# Fitting a nanobody to a DUF2195 family protein

A surface made mostly of loops is awkward to grip. Small residues leave the backbone exposed, and greasy rings sit among polar groups that are costly to bury without a partner. A nanobody faces this mixture on our target, a DUF2195 family protein from the Brucella/Ochrobactrum group.

Target sequence: MFRLIYGVVLTASFCGVAGAEDVGGVVFENKLAECVTVTGESAVLKANAITVKTHFRLNRPIGDCGCFSARAIYTSSVTIERVQEMLQQGIIPINKDAVKTLVLASEASLAGNRKINVQLTCARPT

Starting nanobody: QVQLVESGGGLVQAGGSLRLSCAASGRGFSSYIMGWFRQAPGKERDIVAAISLSGSYTYYADSVKGRFTISRDNAKNTVYLQMNSLKPEDTAVYYCNARKYTGGGGYLYDSWGQGTQVTVSS

The predicted pose of the binder on its target:
């Protein structure tokens, strides 16, 4: 007499559920907005990382916005209990129109379902 | 292209002041971002301050903020560094730098002076 045929096997194994998680929203804080237009596509979870395909349209050289090089830096962060926690930082050459995929978190768990802020500023002159 | 000559370095006691000048010769001074860098013995050259074409934007290293002031006079083809409240760790050779952006091409053009020694004794 088998009574356990249906109840035991419903969801015993959740190994390897990939690519189905919600990604929190992405907000760009573009400090160079008078020189470069920044437009991000929807963020995606890829290989444990959160990434965003980002379009840069150069309207003026970023030197006209107070940069002392042709490079910008992006910094991704989340807010946890009113404290901003940095996730990723990278240097972007901003000398022409470009499409670049930015890594916003090296592991999705670092962001959780939180909104990710991406600040774009001048890179430190070297 | 521009050629750059620094002056105004010397020996000064801690807490004292110096004013560095960088005279530029050649064409197009007003089209250059100007900067001051320094190199202490055994260290790499490092940014101190920078100033945009019109002087509307300035940059300062954290170690000098509030003590140093960069300025430029485009009519005299000169950039200045006013250095106040000097500390022994400000001891270095100070270099003038000129950089030029071009439009959408992102061209960067560097010229360097030969440097002027600043020595701050305690």
């Amino acid at each position: 007499m088998f009574r356990l045929i249906y109840g035991v096997v419903l969801t015993a194994s959740f190994c390897g559920v990939a690519g189905a998680e919600d990604v929190g929203g992405v907000v760009f804080e573009n400090k160079l907005a008078e020189c470069v237009t920044v437009t991000g596509e929807s963020a995606v979870l890829k290989a444990n990382a959160i990434t965003v395909k980002t379009h840069f349209r150069l309207n003026r050289p970023i030197g006209d916005c107070g940069c002392f090089s042709a490079r910008a830096i992006y910094t991704s962060s989340v807010t946890i209990e009113r404290v901003q926690e940095m996730l990723q930082q990278g240097i972007i050459p901003i000398n022409k129109d470009a499409v670049k995929t930015l890594v916003l978190a090296s592991e999705a768990s670092l962001a959780g379902n939180r909104k990710i802020n991406v600040q774009l500023t001048c890179a430190r002159p070297t | 292209q521009v050629q750059l000559v620094e002056s105004g370095g010397g020996l000064v006691q801690a807490g004292g002041s110096l004013r560095l000048s960088c005279a530029a010769s050649g064409r197009g001074f007003s089209s250059y971002i100007m900067g001051w860098f320094r190199q202490a013995p055994g260290k790499e050259r490092d940014i101190v301050a920078a100033i945009s074409l019109s002087g509307s934007y300035t940059y300062y290293a954290d170690s000098v903020k509030g003590r140093f002031t960069i300025s430029r006079d485009n009519a005299k083809n000169t950039v200045y560094l006013q250095m106040n409240s000097l500390k022994p760790e400000d001891t270095a050779v100070y270099y003038c730098n000129a950089r030029k952006y071009t439009g959408g091409g992102g061209y960067l053009y560097d010229s360097w002076g030969q440097g002027t020694q600043v020595t701050v004794s305690s």

All structures and outcomes here are computed predictions, not measurements. Numbering runs sequentially along each chain and follows no antibody scheme. Mutated residues always belong to the binder, and the residues they touch belong to the target.

1. The first candidate makes two mutations in the binder's CDR3 loop, Tyr101→Phe and Tyr107→Glu. The starting design has no reliable docking position, so the tyrosines' contacts are unknown. Against it, this variant wins on predicted affinity by a wide margin and becomes the current lead. Phe101 rests on Pro61, Gly63, Ser69 and Ala70, while Glu107 finds no lasting partner. Shedding a hydroxyl plausibly suits this largely nonpolar patch, though either mutation could contribute.

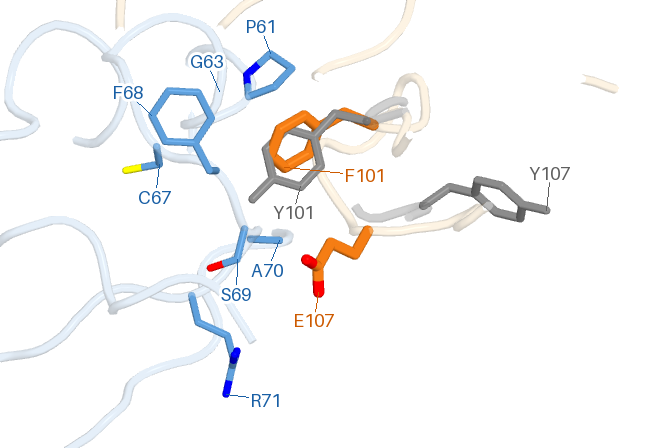
Tyr101→Phe and Tyr107→Glu near target Pro61, Gly63, Ser69 and Ala70, with old side chains gray, new ones orange and target residues blue. Each close-up shows one of several predicted models, with close polar atoms joined by dashes; the text goes by what most predictions agree on, which may be fewer bonds.

2. Ser52→Met replaces a CDR2 serine that grazes Phe68, and Phe101→Tyr restores the hydroxyl on the ring lying against Pro61 and Ala70. The binder bearing both is predicted to fall far short of the current lead. It no longer docks convincingly, perhaps because the hydroxyl or the longer methionine is hard to accommodate.

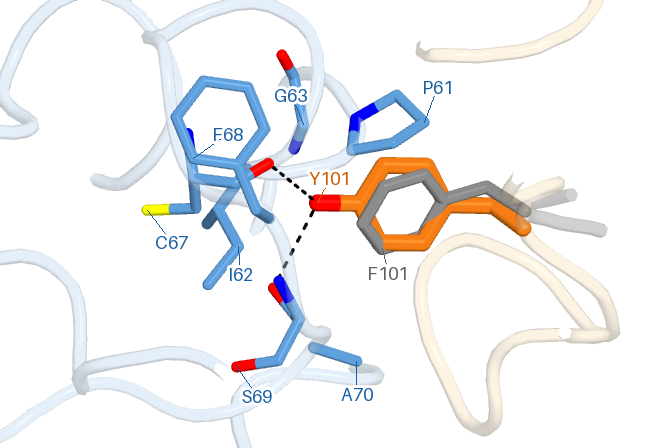
Phe101→Tyr beside target Pro61, Ile62, Gly63, Ser69 and Ala70.

3. Gly106→Asp and Glu107→Thr alter CDR3, where the glycine brushes Ala70 and Asn95 and the glutamate has no regular partner. According to the model, they sharply decrease binding. No dependable complex remains to inspect, but the loop may need glycine's flexibility.

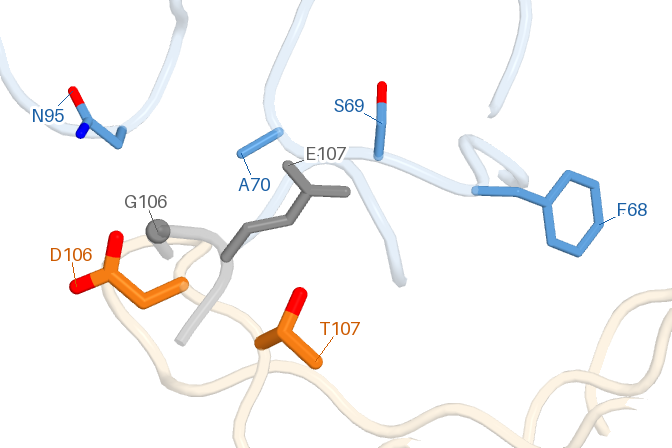
Gly106→Asp and Glu107→Thr with target Phe68, Ser69, Ala70 and Asn95.

4. Tyr57→Asn removes a CDR2 ring that lies on Cys65 and Gly66, and comes with Gly106→Asp near Asn95. Against the current lead, this variant loses on predicted affinity. Asn57 meets Phe68 and hydrogen-bonds to the Gly66 backbone, and Asp106 bonds to Asn95. However, binder Asp46 and Ile47 let go of target Arg124, and binder Arg99 loses its bond to the Phe68 backbone. The new bonds may not repay those losses.

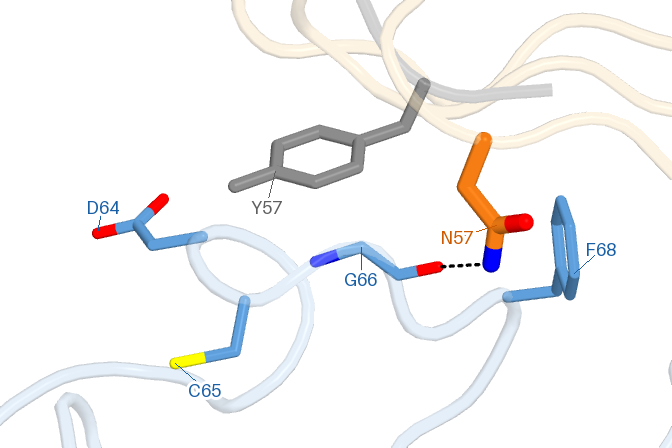
Tyr57→Asn beside target Asp64, Cys65, Gly66 and Phe68.

5. Ser52→Leu and Gly104→Arg enlarge residues that make only glancing contact, the serine with Phe68 and the CDR3 glycine with Leu58 and Asn95. In the prediction, this binder badly underperforms the current lead. It finds no trustworthy position, so crowding at either site is only a guess.

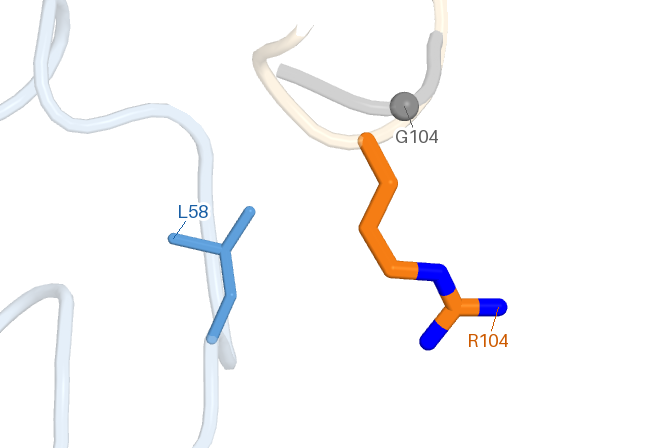
Gly104→Arg near target Leu58.

6. Thr102→Ser and Glu107→Lys change CDR3 residues that have no persistent contact with the target. The model says they decrease binding. Ser102 remains unengaged and Lys107 just reaches Asn95, so the contacts do not explain the loss.

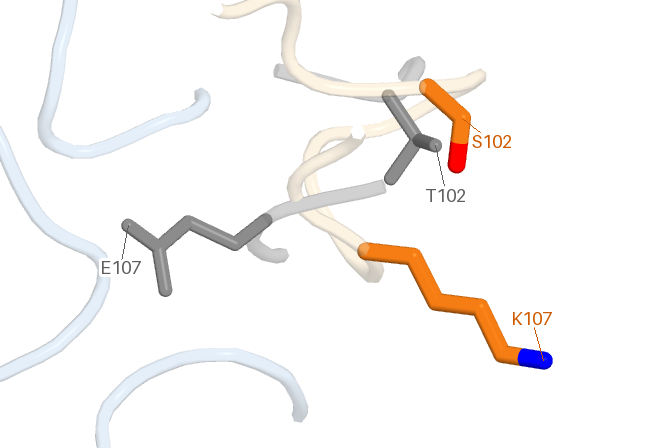
Thr102→Ser and Glu107→Lys, with the old binder laid onto the new pose and no target residue close enough to draw.

7. Tyr57→Lys replaces the ring on Cys65 and Gly66, while Glu107→Phe replaces the unpartnered glutamate. This variant loses heavily to the current lead on predicted affinity. Lys57 only skims Asp64, Cys65, Gly66 and Phe68, Phe107 grazes Phe68, and binder Ile47 leaves target Arg124. Looser packing or the loss of negative charge could be responsible.

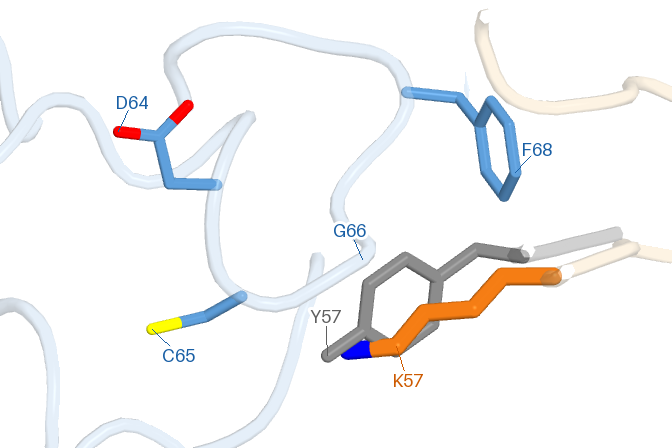
Tyr57→Lys near target Asp64, Cys65, Gly66 and Phe68.

8. Arg99→Tyr changes a CDR3 arginine that hydrogen-bonds to the backbones of Phe68 and Thr126, and Gly106→Gln adds a side chain near Ala70 and Asn95. The resulting binder is expected to underperform the current lead. Tyr99 keeps only the Phe68 bond, and Gln106 brushes Asn95. The binder's framework also loses contacts with target Arg124 and Thr126, suggesting that arginine helps hold the target's tail in place.

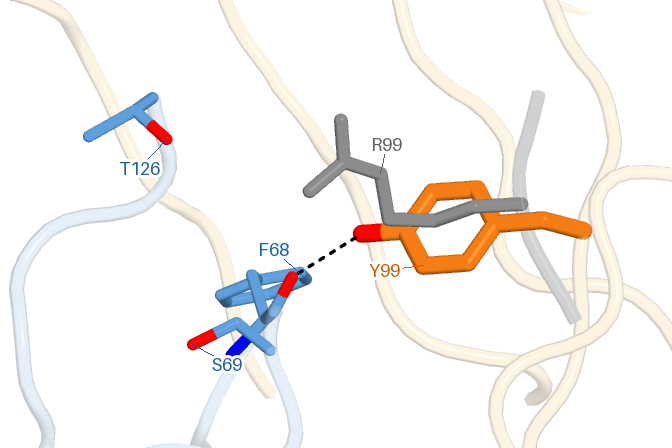
Arg99→Tyr with target Phe68, Ser69 and Thr126.

9. Phe101→Tyr returns, on the ring that covers Pro61, Gly63, Ser69 and Ala70, now paired with Gly106→Asn near Asn95. Modelled binding drops steeply. Tyr101 holds Ser69 and Ala70 but gives up Pro61 and Gly63, Asn106 hardly meets Asn95, and binder Ile47 leaves target Arg124. The hydroxyl may keep the ring from seating fully, although its effect is not isolated.

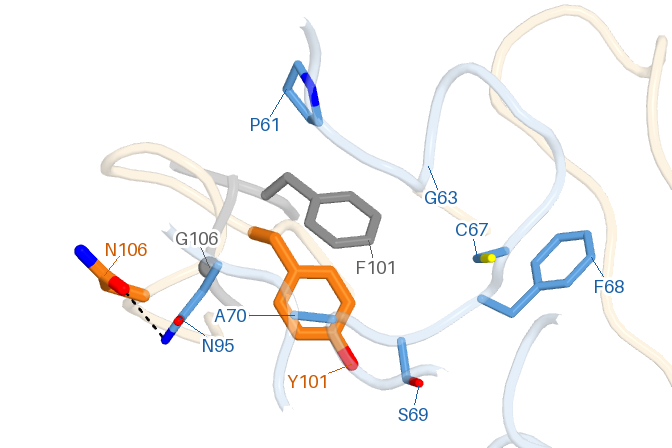
Phe101→Tyr and Gly106→Asn among target Pro61, Gly63, Ser69, Ala70 and Asn95.

10. Tyr57→Asp and Gly106→Glu put acids in place of the ring on Cys65 and Gly66 and the glycine by Ala70 and Asn95. Against the current lead, the variant loses by a large margin on computed affinity. Asp57 retains only Gly66, and Glu106 grazes Asn95. Neither gains a salt bridge, and nearby target Asp64 may repel the new aspartate.

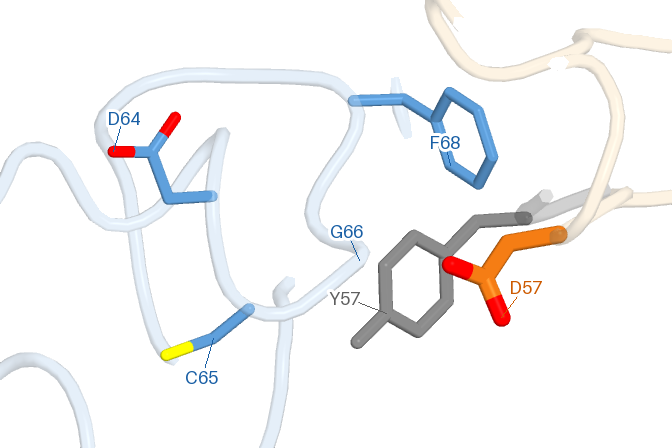
Tyr57→Asp beside target Asp64, Cys65, Gly66 and Phe68.

11. Arg99→Gln shortens the side chain linking Phe68 and Thr126, and Gly104→Pro stiffens the loop by Leu58 and Asn95. This binder is predicted to perform far below the current lead and cannot be placed reliably. Glutamine may lack the necessary reach, or proline may distort CDR3.

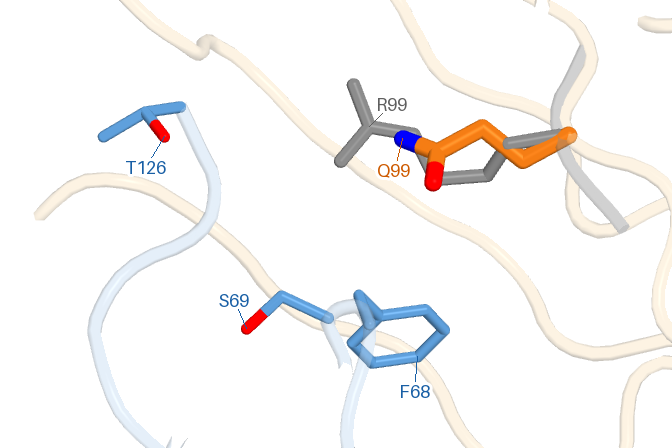
Arg99→Gln laid onto the earlier design's pose, with target Phe68, Ser69 and Thr126.

12. Ala50→Met and Tyr59→Leu change CDR2 residues that press against Phe68, with the tyrosine also meeting Pro125. According to the model, binding decreases. Both new side chains contact Phe68 and Pro125, but binder Ile47 loses target Arg124. Shape may matter here as much as greasiness.

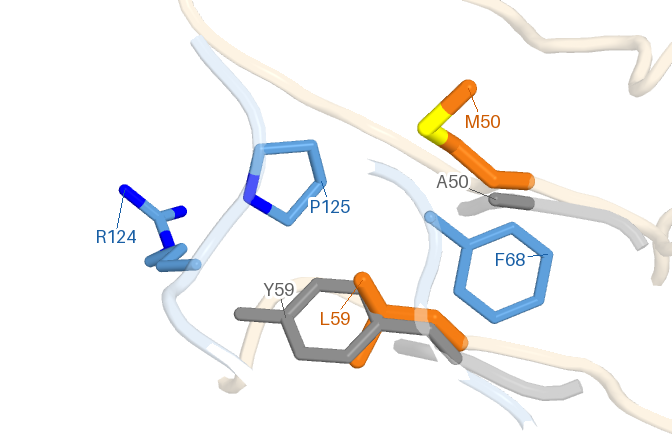
Ala50→Met and Tyr59→Leu around target Phe68, Arg124 and Pro125.

13. Ala50→Gly removes the methyl group touching Phe68, and Phe101→Ser removes the ring on Pro61, Gly63, Ser69 and Ala70. The variant trails the current lead by a long way on predicted affinity. No credible complex emerges, probably because too much nonpolar surface is gone.

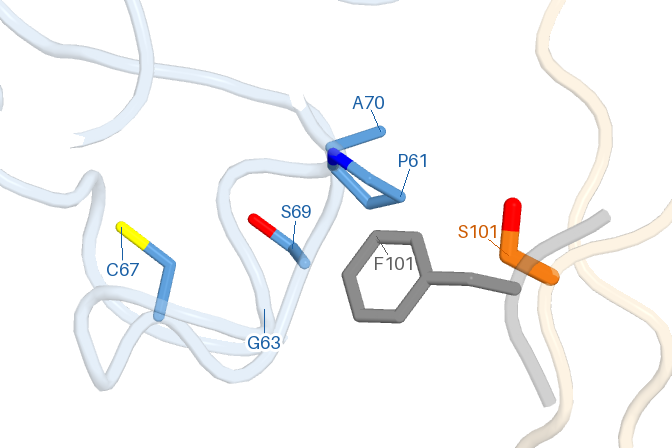
Phe101→Ser laid onto the earlier design's pose, near target Pro61, Gly63, Ser69 and Ala70.

14. Gly104→Ser and Gly105→Pro replace CDR3 glycines that lightly touch Asn95, along with Leu58 and Pro61 respectively. The binder bearing them underperforms the current lead in the model. Ser104 has no stable contact and Pro105 only brushes Asn95, although binder Tyr57 gains target Phe68. The loop may prefer backbone angles that glycine adopts most easily.

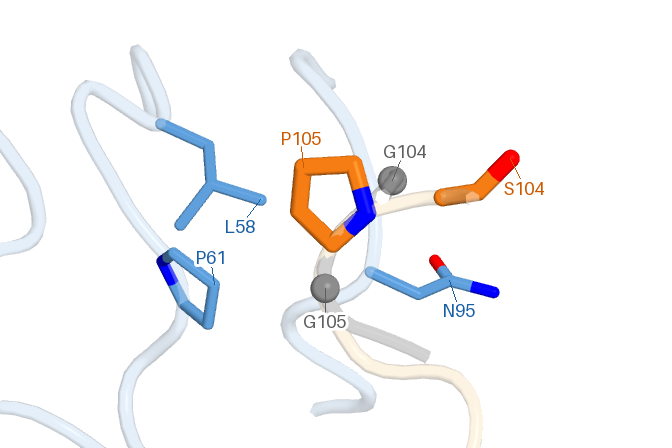
Gly104→Ser and Gly105→Pro near target Leu58, Pro61 and Asn95.

15. Ser52→Asn lengthens the serine that grazes Phe68, and Tyr57→Leu replaces the ring on Cys65 and Gly66. According to the model, the pair increases binding, and this candidate becomes the current lead. Asn52 now sits against Phe68, while Leu57 only skims Gly66 and Phe68. Asparagine may fill a gap more suitably than the earlier methionine or leucine, but neither mutation is tested alone. Binder Ile47 leaves target Arg124 here too, so that contact appears dispensable.

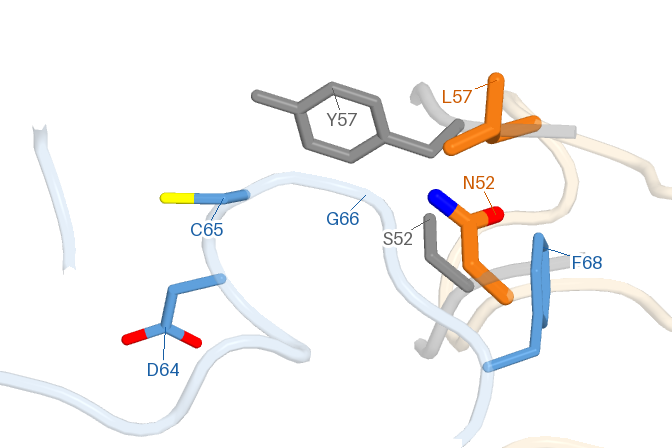
Ser52→Asn and Tyr57→Leu with target Asp64, Cys65, Gly66 and Phe68.

16. Leu53→Arg in CDR2 and Gly103→Thr in CDR3 change residues with no consistent target partner. Against the current lead, the variant loses on predicted affinity. Arg53 forms a salt bridge with Asp64, while Thr103 stays unengaged. The bridge may not repay the cost of shedding water, or threonine may strain the loop.

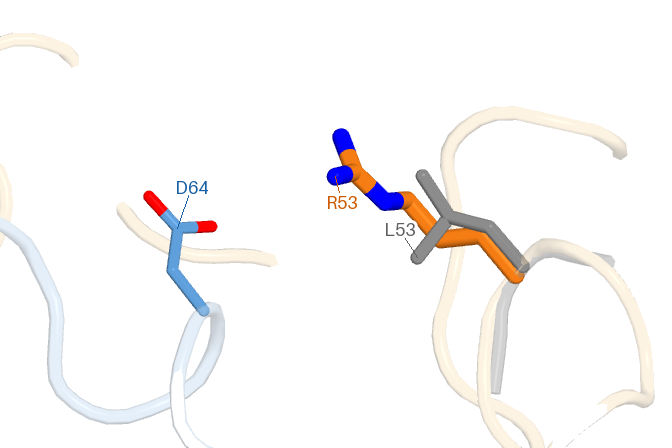
Leu53→Arg beside target Asp64.

17. Leu57→Lys changes the leucine that skims Gly66 and Phe68, again alongside Gly103→Thr at the unpartnered glycine. This binder is expected to underperform the current lead. Lys57 brushes Cys65, Gly66 and Phe68, and Thr103 still holds nothing. The contacts explain little, and the threonine shared with the previous candidate is a suspect.

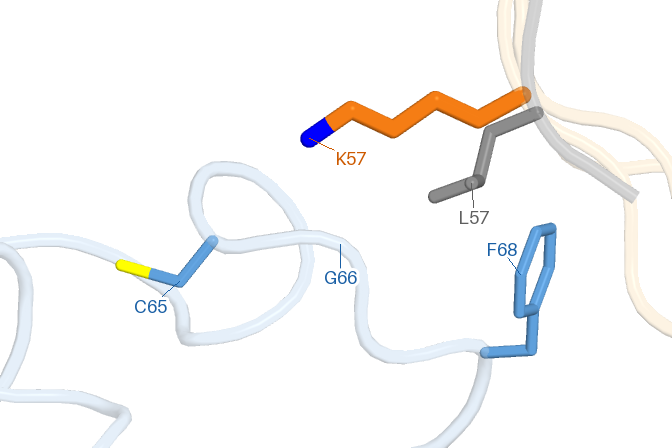
Leu57→Lys near target Cys65, Gly66 and Phe68.

The best design overall is candidate 15, carrying Ser52→Asn, Tyr57→Leu, Tyr101→Phe and Tyr107→Glu. It is predicted to bind far better than the start, although confidence in its interface is only moderate.

Final nanobody: QVQLVESGGGLVQAGGSLRLSCAASGRGFSSYIMGWFRQAPGKERDIVAAINLSGSLTYYADSVKGRFTISRDNAKNTVYLQMNSLKPEDTAVYYCNARKFTGGGGELYDSWGQGTQVTVSS

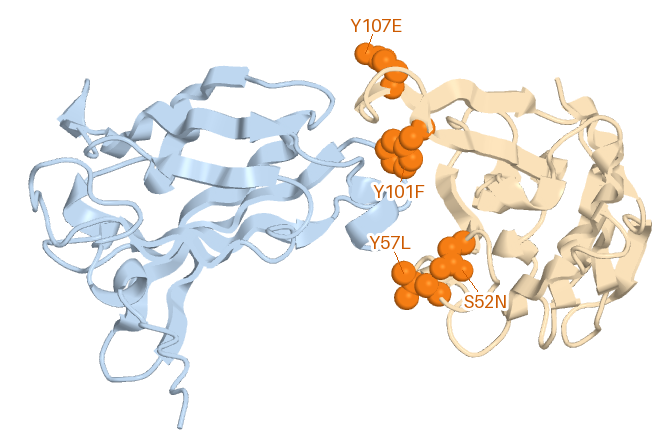
The final complex, with the target pale blue, the binder pale orange and side chains that differ from the start as orange spheres.

What does this target want? The predictions favor a binder that surrounds target Phe68, here using Ile33, a small Ala50, a modestly sized polar Asn52 and an aromatic Tyr59. They favor a ring without a hydroxyl at binder position 101, covering target Pro61, Ile62, Gly63, Ser69 and Ala70, with binder Leu108 alongside. A long hydrogen-bond donor, binder Arg99, links the target backbone at Phe68 and Thr126. The binder's framework holds the target's tail, with Phe37 on Thr126, Ile47 on Pro125 and acidic Asp46 paired with Arg124.

The predictions also favor keeping the binder's glycines at 103 to 106 and its Glu107, though no contact explains the glutamate. They argue against charge at position 57, large greasy side chains at 52, and assuming that a new hydrogen bond or salt bridge must help. Because every candidate changes two residues, each of these single-position preferences remains an inference.